Nanobody swaps against the toxin RelE

The target is the addiction module toxin RelE from Mycobacteriaceae: MADRDAQPWRIELSKEVDQWLDTLPLKAKAQAVRALDLLSERGTELGMPHSRKLADRLWELRFRCERVNQRITSTVEPKRRIITLTTFGKQRNNKRKEVQRARNVLRRHRGDSR

Starting nanobody, numbered sequentially rather than by an antibody scheme: QVQLVESGGGLVQAGGSLRLSCAASGFTVSSAWTWWYRQAPGKEREWVAAISAGDGSTWYADSVKGRFTISRDNAKNTVYLQMNSLKPEDTAVYYCNVNPKEGRTLYPMYWGQGTQVTVSA

Predicted complex (target, then binder):
């Protein structure tokens, strides 16, 4: 087994995710940073329950943030980089809307990277 | 080059105290989120405490809350873990690590070599 997991992934925070992190109370912030560190350690090998593929090139990181089931959406780029896109708290009816919003942000990101 | 050196571990009787140090070089400690972990033999590594980049907000695992205090001395580029009311269950190798952050880039964690803490009954 190659030691791929010893080379962590670089996490680039979108403006949305970075600003959201800054608003968190201490305990919630620690939970979010732990989830991001797990993503940095495992990258594309992180699976359920912590990570799920939503669509082509679109992933969601899943974690508890105090009383909220939180999501951070992301995409993978060359050189072991993971680019975060959006973040949201899961609600009964908001998954479809939030996935579409993340796809729109991903589309803009990919257009800007050209 | 980023380097982290833990020190301050040792043998202590239950109820005692120890202060661990994590001396950093190669980056400014206030610009990184710093974490203390511990790993007992045969167990998975667990997070113990954290101090945020910038404002120095702190977080603790429930198992140590009220007994351990994380702090940062920017002039010495060092993070500390004050451990009070130690229990045999606190016996572990303690590691510090950092997630340096530049703007919106969160860099991979760097790890120290660890310092052994042994708490006897």
């Amino acid at each position: 087994m190659a030691d791929r997991d010893a080379q962590p992934w670089r996490i680039e925070l979108s403006k949305e995710v970075d600003q959201w992190l800054d608003t968190l109370p201490l305990k919630a912030k620690a939970q979010a940073v732990r989830a991001l560190d797990l993503l940095s350690e495992r990258g594309t090998e992180l699976g359920m329950p912590h990570s799920r593929k939503l669509a082509d090139r679109l992933w969601e990181l899943r974690f508890r943030c105090e009383r909220v089931n939180q999501r951070i959406t992301s995409t993978v780029e060359p050189k072991r980089r993971i680019i975060t896109l959006t973040t949201f708290g899961k609600q009964r009816n908001n998954k479809r809307k939030e996935v579409q919003r993340a796809r729109n942000v991903l589309r803009r990101h990919r257009g800007d990277s050209r | 080059q980023v380097q982290l050196v833990e020190s301050g571990g040792g043998l202590v009787q239950a109820g005692g105290s120890l202060r661990l140090s994590c001396a950093a070089s190669g980056f400014t400690v206030s610009s990184a989120w710093t974490w203390w972990y511990r790993q007992a033999p045969g167990k998975e590594r667990e997070w113990v405490a954290a101090i945020s980049a910038g404002d120095g907000s702190t977080w603790y695992a429930d198992s140590v809350k009220g007994r351990f205090t994380i702090s940062r001395d920017n002039a010495k580029n060092t993070v500390y873990l004050q451990m009070n009311s130690l229990k045999p269950e606190d016996t572990a190798v303690y590691y510090c690590n950092v997630n340096p952050k530049e703007g919106r880039t969160l860099y991979p964690m760097y790890w120290g070599q660890g310092t052994q803490v042994t708490v006897s009954a």

Every structure and outcome here comes from computational prediction, and nothing has been measured in a lab.

1. Y107F, in CDR3, leaves predicted affinity about the same. Neither the tyrosine nor the phenylalanine keeps a steady contact with RelE, so the lost hydroxyl seems to have no job at the interface. The starting sequence remains the working design.

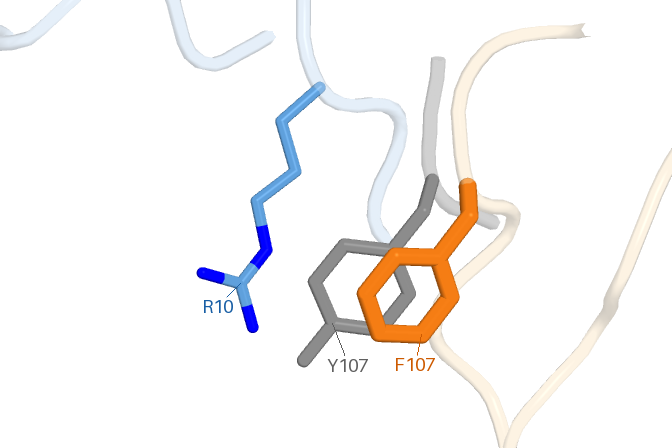
Y107F near RelE's Arg10, with the old side chain in gray, the new one in orange and target residues in blue. Throughout, dashed lines are the polar contacts of just the one model drawn; only those that persist from model to model count as bonds in the text.

2. P108S, also in CDR3, is predicted to be harmless but brings no gain. Serine rests against the target's Pro8 just as the proline does, so a small polar residue can fill this spot in the current background. Pro108 stays.

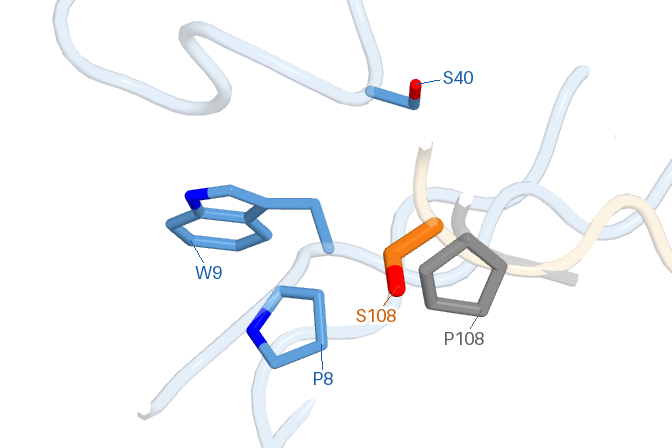
P108S with RelE's Pro8, Trp9 and Ser40.

3. With M109R in CDR3, the modelled interface holds level. Methionine lies against the target's Asp37, while arginine keeps that contact and adds salt bridges to Asp37 and Glu41. Exposed charges must shed water to pair up, which may cancel the benefit. Met109 stays.

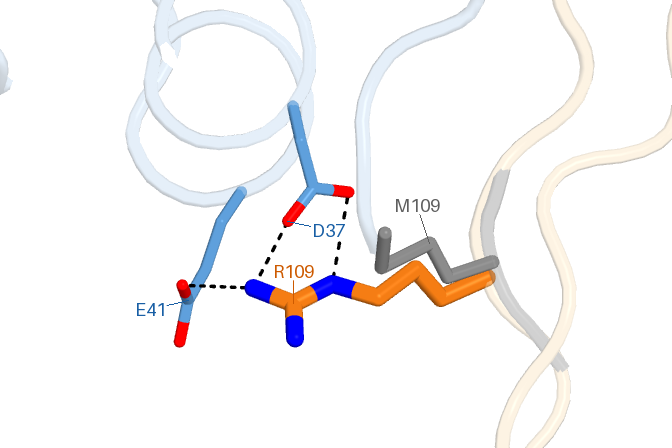
M109R with RelE's Asp37 and Glu41.

4. K101D, in CDR3, is predicted to weaken binding severely. The lysine forms a salt bridge with the target's Asp18, whereas the variant cannot be placed on RelE with any confidence. Replacing an attraction with two facing negative charges is the likely cause. Lys101 stays.

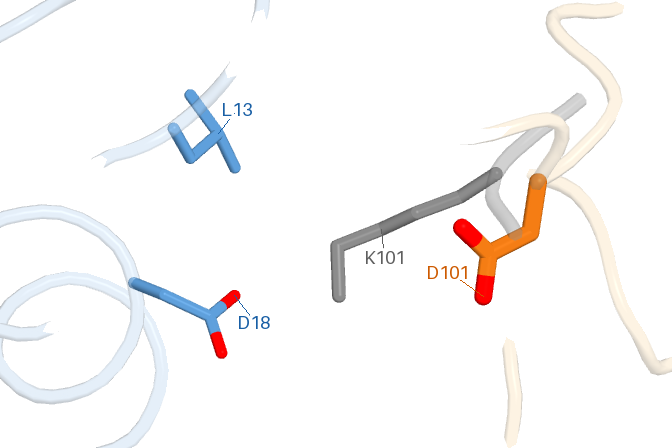
K101D, overlaid on the working design's pose, with RelE's Leu13 and Asp18.

5. Predicted affinity increases with W59I in CDR2. Isoleucine touches the same helix residues as tryptophan, the target's Leu26, Lys27 and Ala30, so a compact hydrophobic side chain may simply fit better. The gain comes even though the binder's Lys65 now sits near the like charge of Lys27. This becomes the working design.

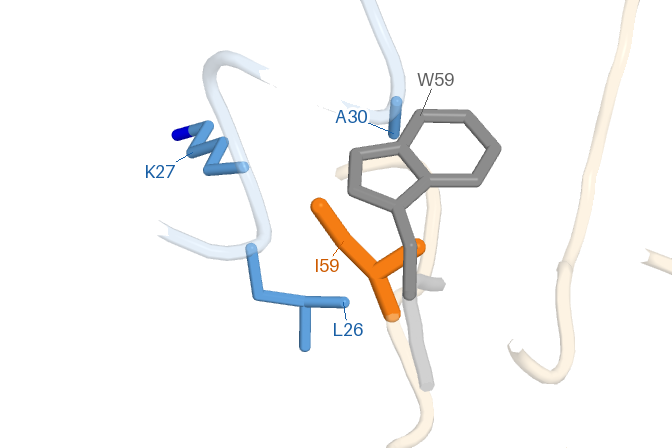
W59I with RelE's Leu26, Lys27 and Ala30.

6. S57P, in CDR2, makes no real difference to predicted binding. Both of these small residues lean on the target's Leu26, and the loss of a contact between the binder's Asn99 and RelE's Val33 has no evident cost. Ser57 stays.

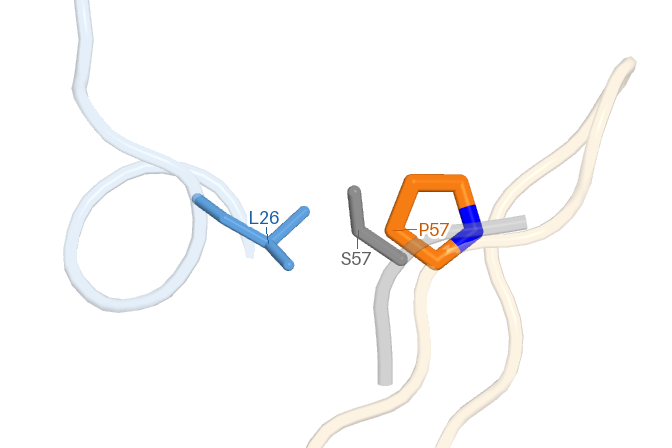
S57P beside RelE's Leu26.

7. For N97D, at the base of CDR3, predicted affinity is essentially unchanged. Asparagine only grazes the target's Asp37, and aspartate has no lasting contact. The position is probably too peripheral for the added negative charge to matter. Asn97 stays.

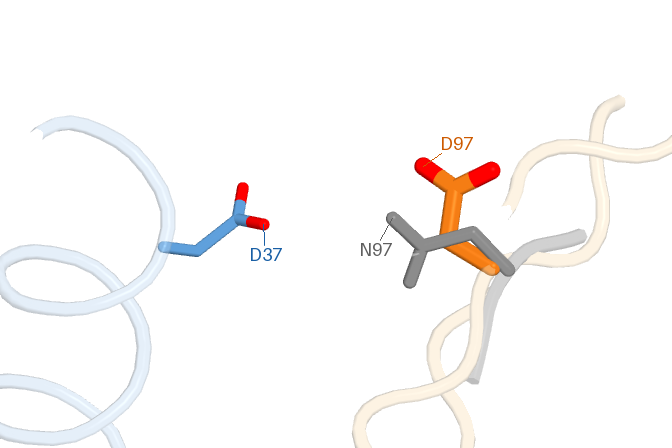
N97D near RelE's Asp37.

8. The modelled interface deteriorates with L106G in CDR3. Leucine pairs its backbone with the target's strand at Ile11 and sets its side chain against Ile11 and Leu36. With glycine, the binder adopts another pose, where this residue just brushes Glu12 and Leu13. Glycine can still make backbone hydrogen bonds, so the hydrophobic side chain probably holds the pairing in place. Leu106 stays.

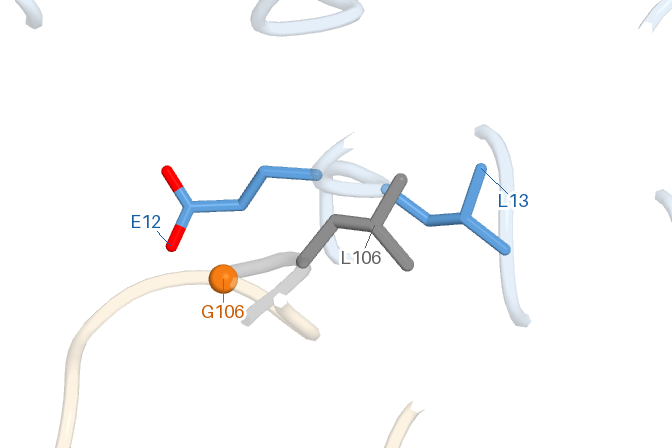
L106G with RelE's Glu12 and Leu13, the earlier binder overlaid on the variant's pose.

9. R104Y, in CDR3, is predicted to be harmful. Arginine pairs backbone to backbone with the target's Leu13, makes a further hydrogen bond to that backbone, and lies along Leu13, Ser14, Lys15 and Asp18. Tyrosine keeps the pairing but loses the further bond and the Ser14 contact. Arginine's flexible reach and hydrogen-bond donors seem better suited here, and it stays.

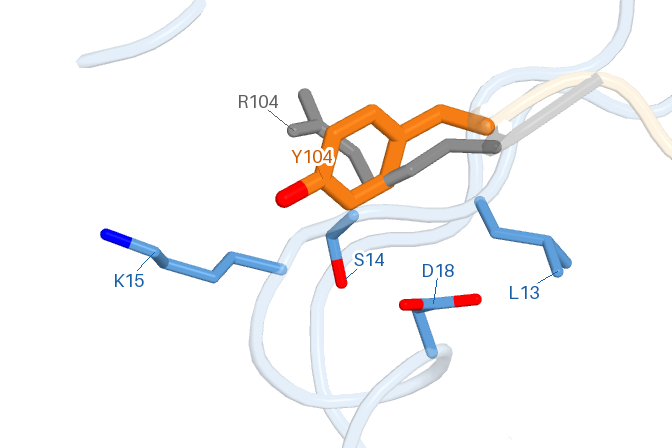
R104Y with RelE's Leu13, Ser14, Lys15 and Asp18.

10. Y110L, in CDR3, is predicted to strengthen binding. Neither side chain touches RelE consistently, so the effect is presumably indirect, perhaps through how the loop sits. The binder's Asn99 now meets the target's Asp37, Met109 reaches Glu41, and Lys65 is no longer close to RelE's Lys27. Leu110 joins the working design.

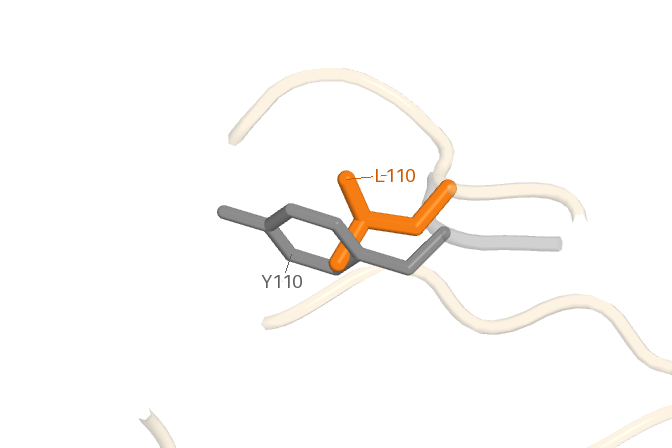
Y110L, with no target residue close enough to be drawn.

11. With S57G, predicted affinity increases. Serine presses against the target's Leu26, while glycine hardly reaches it. The binder's Ile59 settles against Leu26 and leaves Ala30, and Thr105 gains contact with RelE's Glu12. Removing the side chain may give the helix room or let CDR2 bend more easily. Gly57 is carried forward.

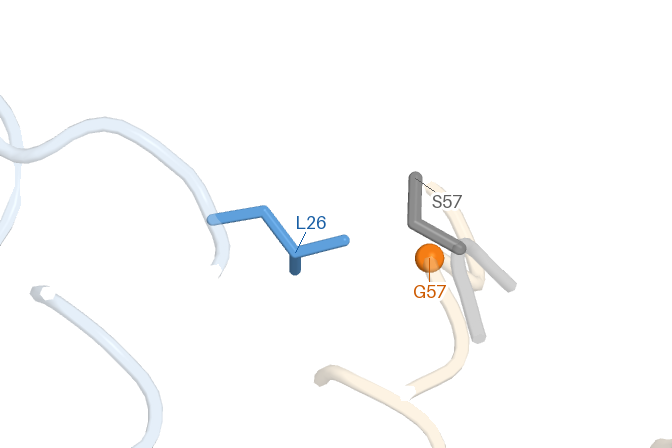
S57G beside RelE's Leu26.

12. N97S is predicted to be neutral. The asparagine's faint contact with the target's Asp37 disappears, and the binder's Ile59 regains Ala30. As with aspartate, position 97 appears to contribute little, and the working design is unchanged.

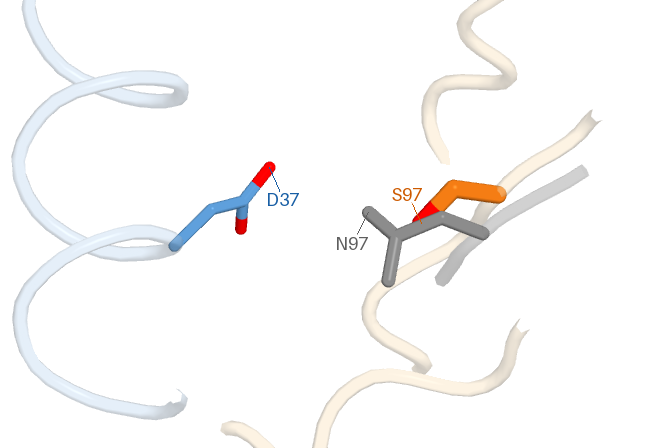
N97S near RelE's Asp37.

13. Predicted affinity decreases with T105L in CDR3. Threonine touches the target's Arg10 and Glu12 and hydrogen bonds to Glu12, whereas leucine only rests against Glu12. The binder's Tyr107 also loses Arg10. This charged face of the strand seems to prefer a small polar partner, so Thr105 stays.

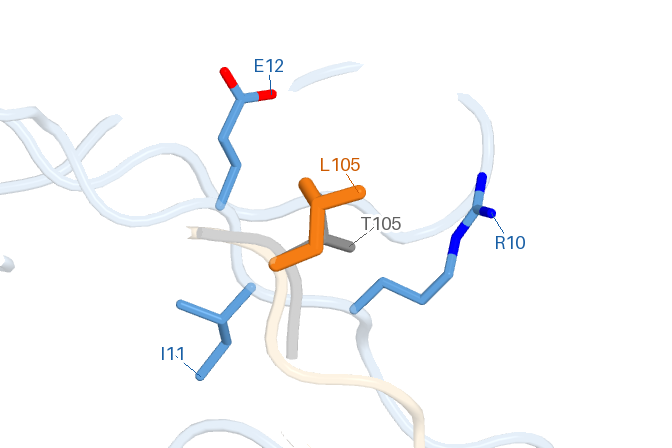
T105L with RelE's Arg10, Ile11 and Glu12.

14. W33M, in CDR1, is predicted to be very harmful. Tryptophan spans the target's Leu26, Lys29, Ala30 and Val33, but methionine reaches only Leu26 and Lys29. The binder's Leu106 also loses its side-chain contact with Ile11. A broad ring probably covers this helix face in a way a thin chain cannot. Trp33 stays.

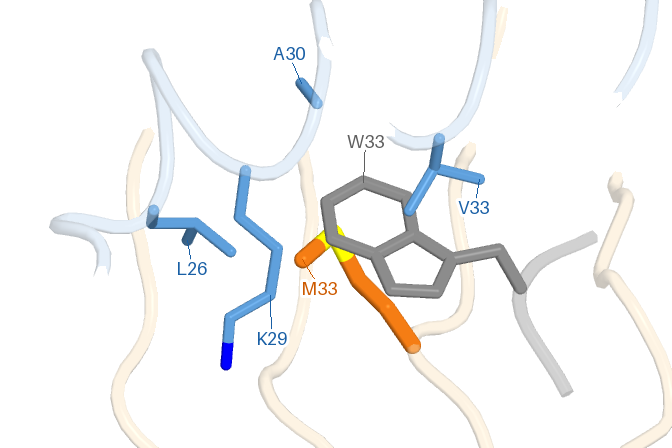
W33M with RelE's Leu26, Lys29, Ala30 and Val33.

15. The modelled interface deteriorates sharply with G57Y. Tyrosine adds contact with the target's Leu26 and Lys27, yet the binder's Ile59 loses Leu26, and Thr105 loses Glu12, hydrogen bond included. The ring may wedge the binder out of position, and a new hydrogen bond from framework Tyr37 to RelE's Asp37 does not compensate. Gly57 stays.

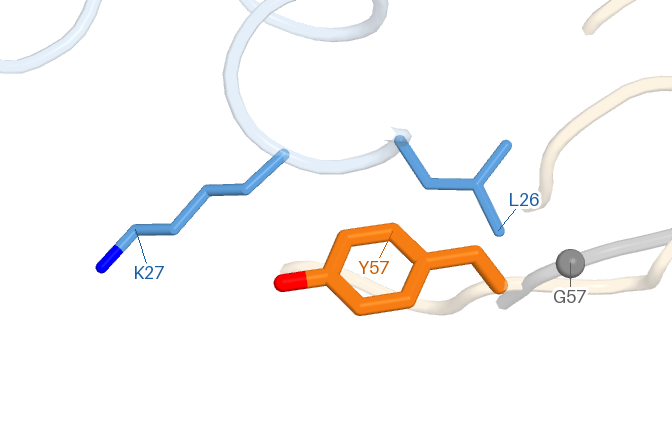
G57Y with RelE's Leu26 and Lys27.

16. M109R, tried on the current working design, leaves predicted affinity level. Methionine now lies against both Asp37 and Glu41 of the target, and arginine touches Asp37 and forms a salt bridge with Glu41. In neither background does charge pairing beat simple contact, so Met109 stays.

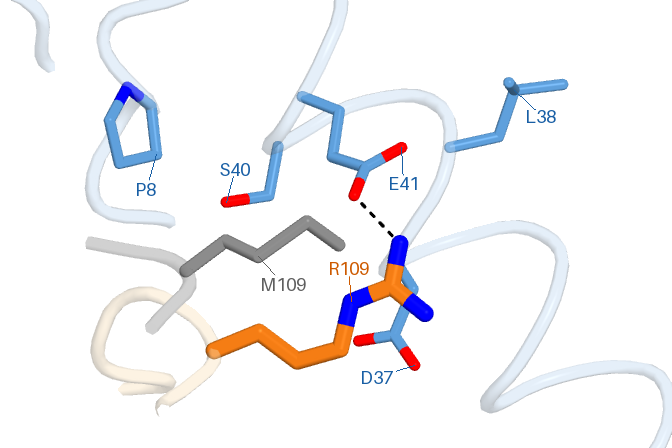
M109R with nearby RelE residues, including Asp37 and Glu41.

17. I59W is predicted to weaken binding greatly. Isoleucine touches the target's Leu26, while tryptophan adds Lys27, Ala30 and a hydrogen bond to the Leu26 backbone. However, the binder's Lys65 again approaches Lys27, and Thr105 loses its hold on Glu12. As in trial 15, bulk in CDR2 seems to gain local contact at the expense of CDR3. Ile59 stays.

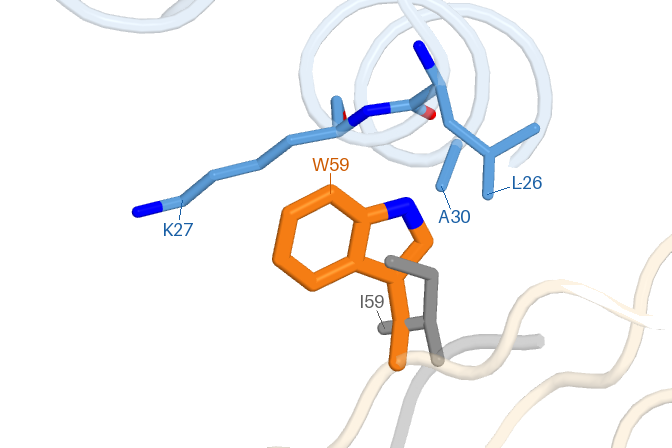
I59W with RelE's Leu26, Lys27 and Ala30.

18. With P108S on this background, predicted affinity decreases steeply. Serine gives up the proline's contact with the target's Pro8 and hydrogen bonds to Asp37 instead. The binder's Thr105 loses Glu12, and Leu106 no longer rests against Ile11. The same swap was harmless in trial 2, so proline's rigidity may matter more after the intervening changes. Pro108 stays.

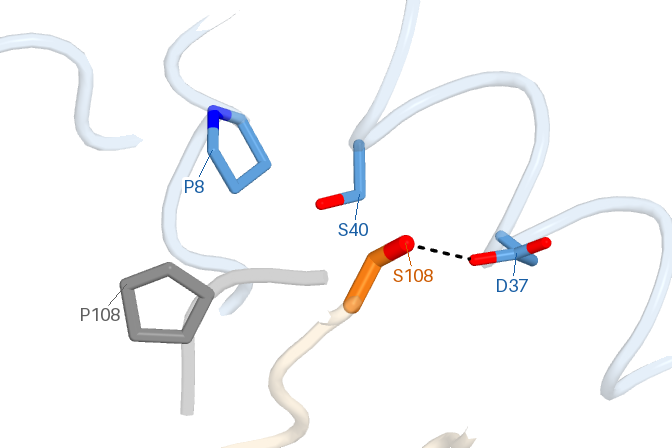
P108S with RelE's Pro8, Asp37 and Ser40, the earlier binder overlaid on the variant's pose.

19. G57Q is predicted to be harmful. Glutamine makes fuller contact with the target's Leu26 than glycine does, and the binder's Ile59 picks up Ala30, so the contacts alone do not explain the drop. It does fit a preference for minimal bulk here, with glycine ahead of serine and tyrosine faring worst. Gly57 stays.

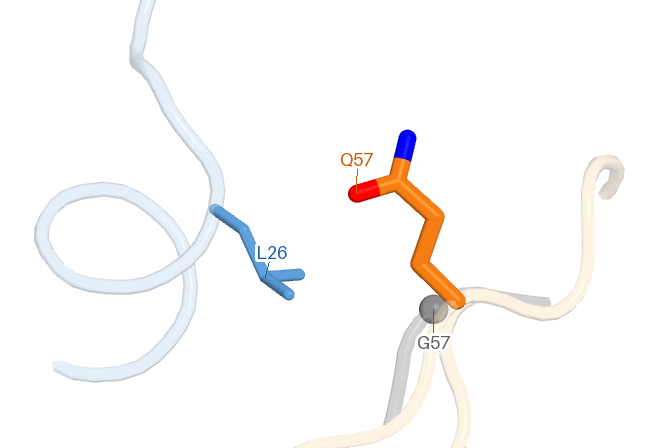
G57Q beside RelE's Leu26.

The best design overall carries W59I, Y110L and S57G. Its predicted binding is far better than that of the starting nanobody, though the modelled interface is only moderately confident.

Final sequence: QVQLVESGGGLVQAGGSLRLSCAASGFTVSSAWTWWYRQAPGKEREWVAAISAGDGGTIYADSVKGRFTISRDNAKNTVYLQMNSLKPEDTAVYYCNVNPKEGRTLYPMLWGQGTQVTVSA

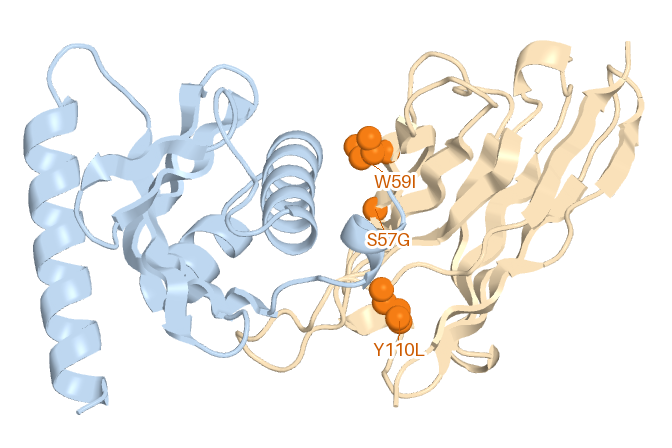
The final complex, with RelE in pale blue, the nanobody in pale orange and the side chains that differ from the start as orange spheres.

Against RelE, the predictions favor a binder that holds both the strand around Ile11 and the helix face running from Leu26 to Val33. On the strand side, CDR3 pairs its backbone with the target through Arg104 and Leu106. It does best with arginine's hydrogen bonding at 104, a small polar residue at 105 for RelE's Glu12, a hydrophobic anchor at 106, proline at 108 and a positive charge at 101 facing RelE's Asp18. Leucine is preferred to tyrosine at 110, apparently indirectly.

On the helix side, the predictions favor a broad aromatic at binder position 33, a compact hydrophobic residue at 59 and glycine at 57. The binder's Trp35 and Trp47 also touch this helix, but neither is varied here. Positions 97, 107 and 109 tolerate the swaps tried, and extra salt bridges from 109 bring no predicted gain. Avoid an acid at 101, trimming Trp33 or Leu106, and bulk at 57 or 59, and recheck any harmless swap once the rest of the design has changed.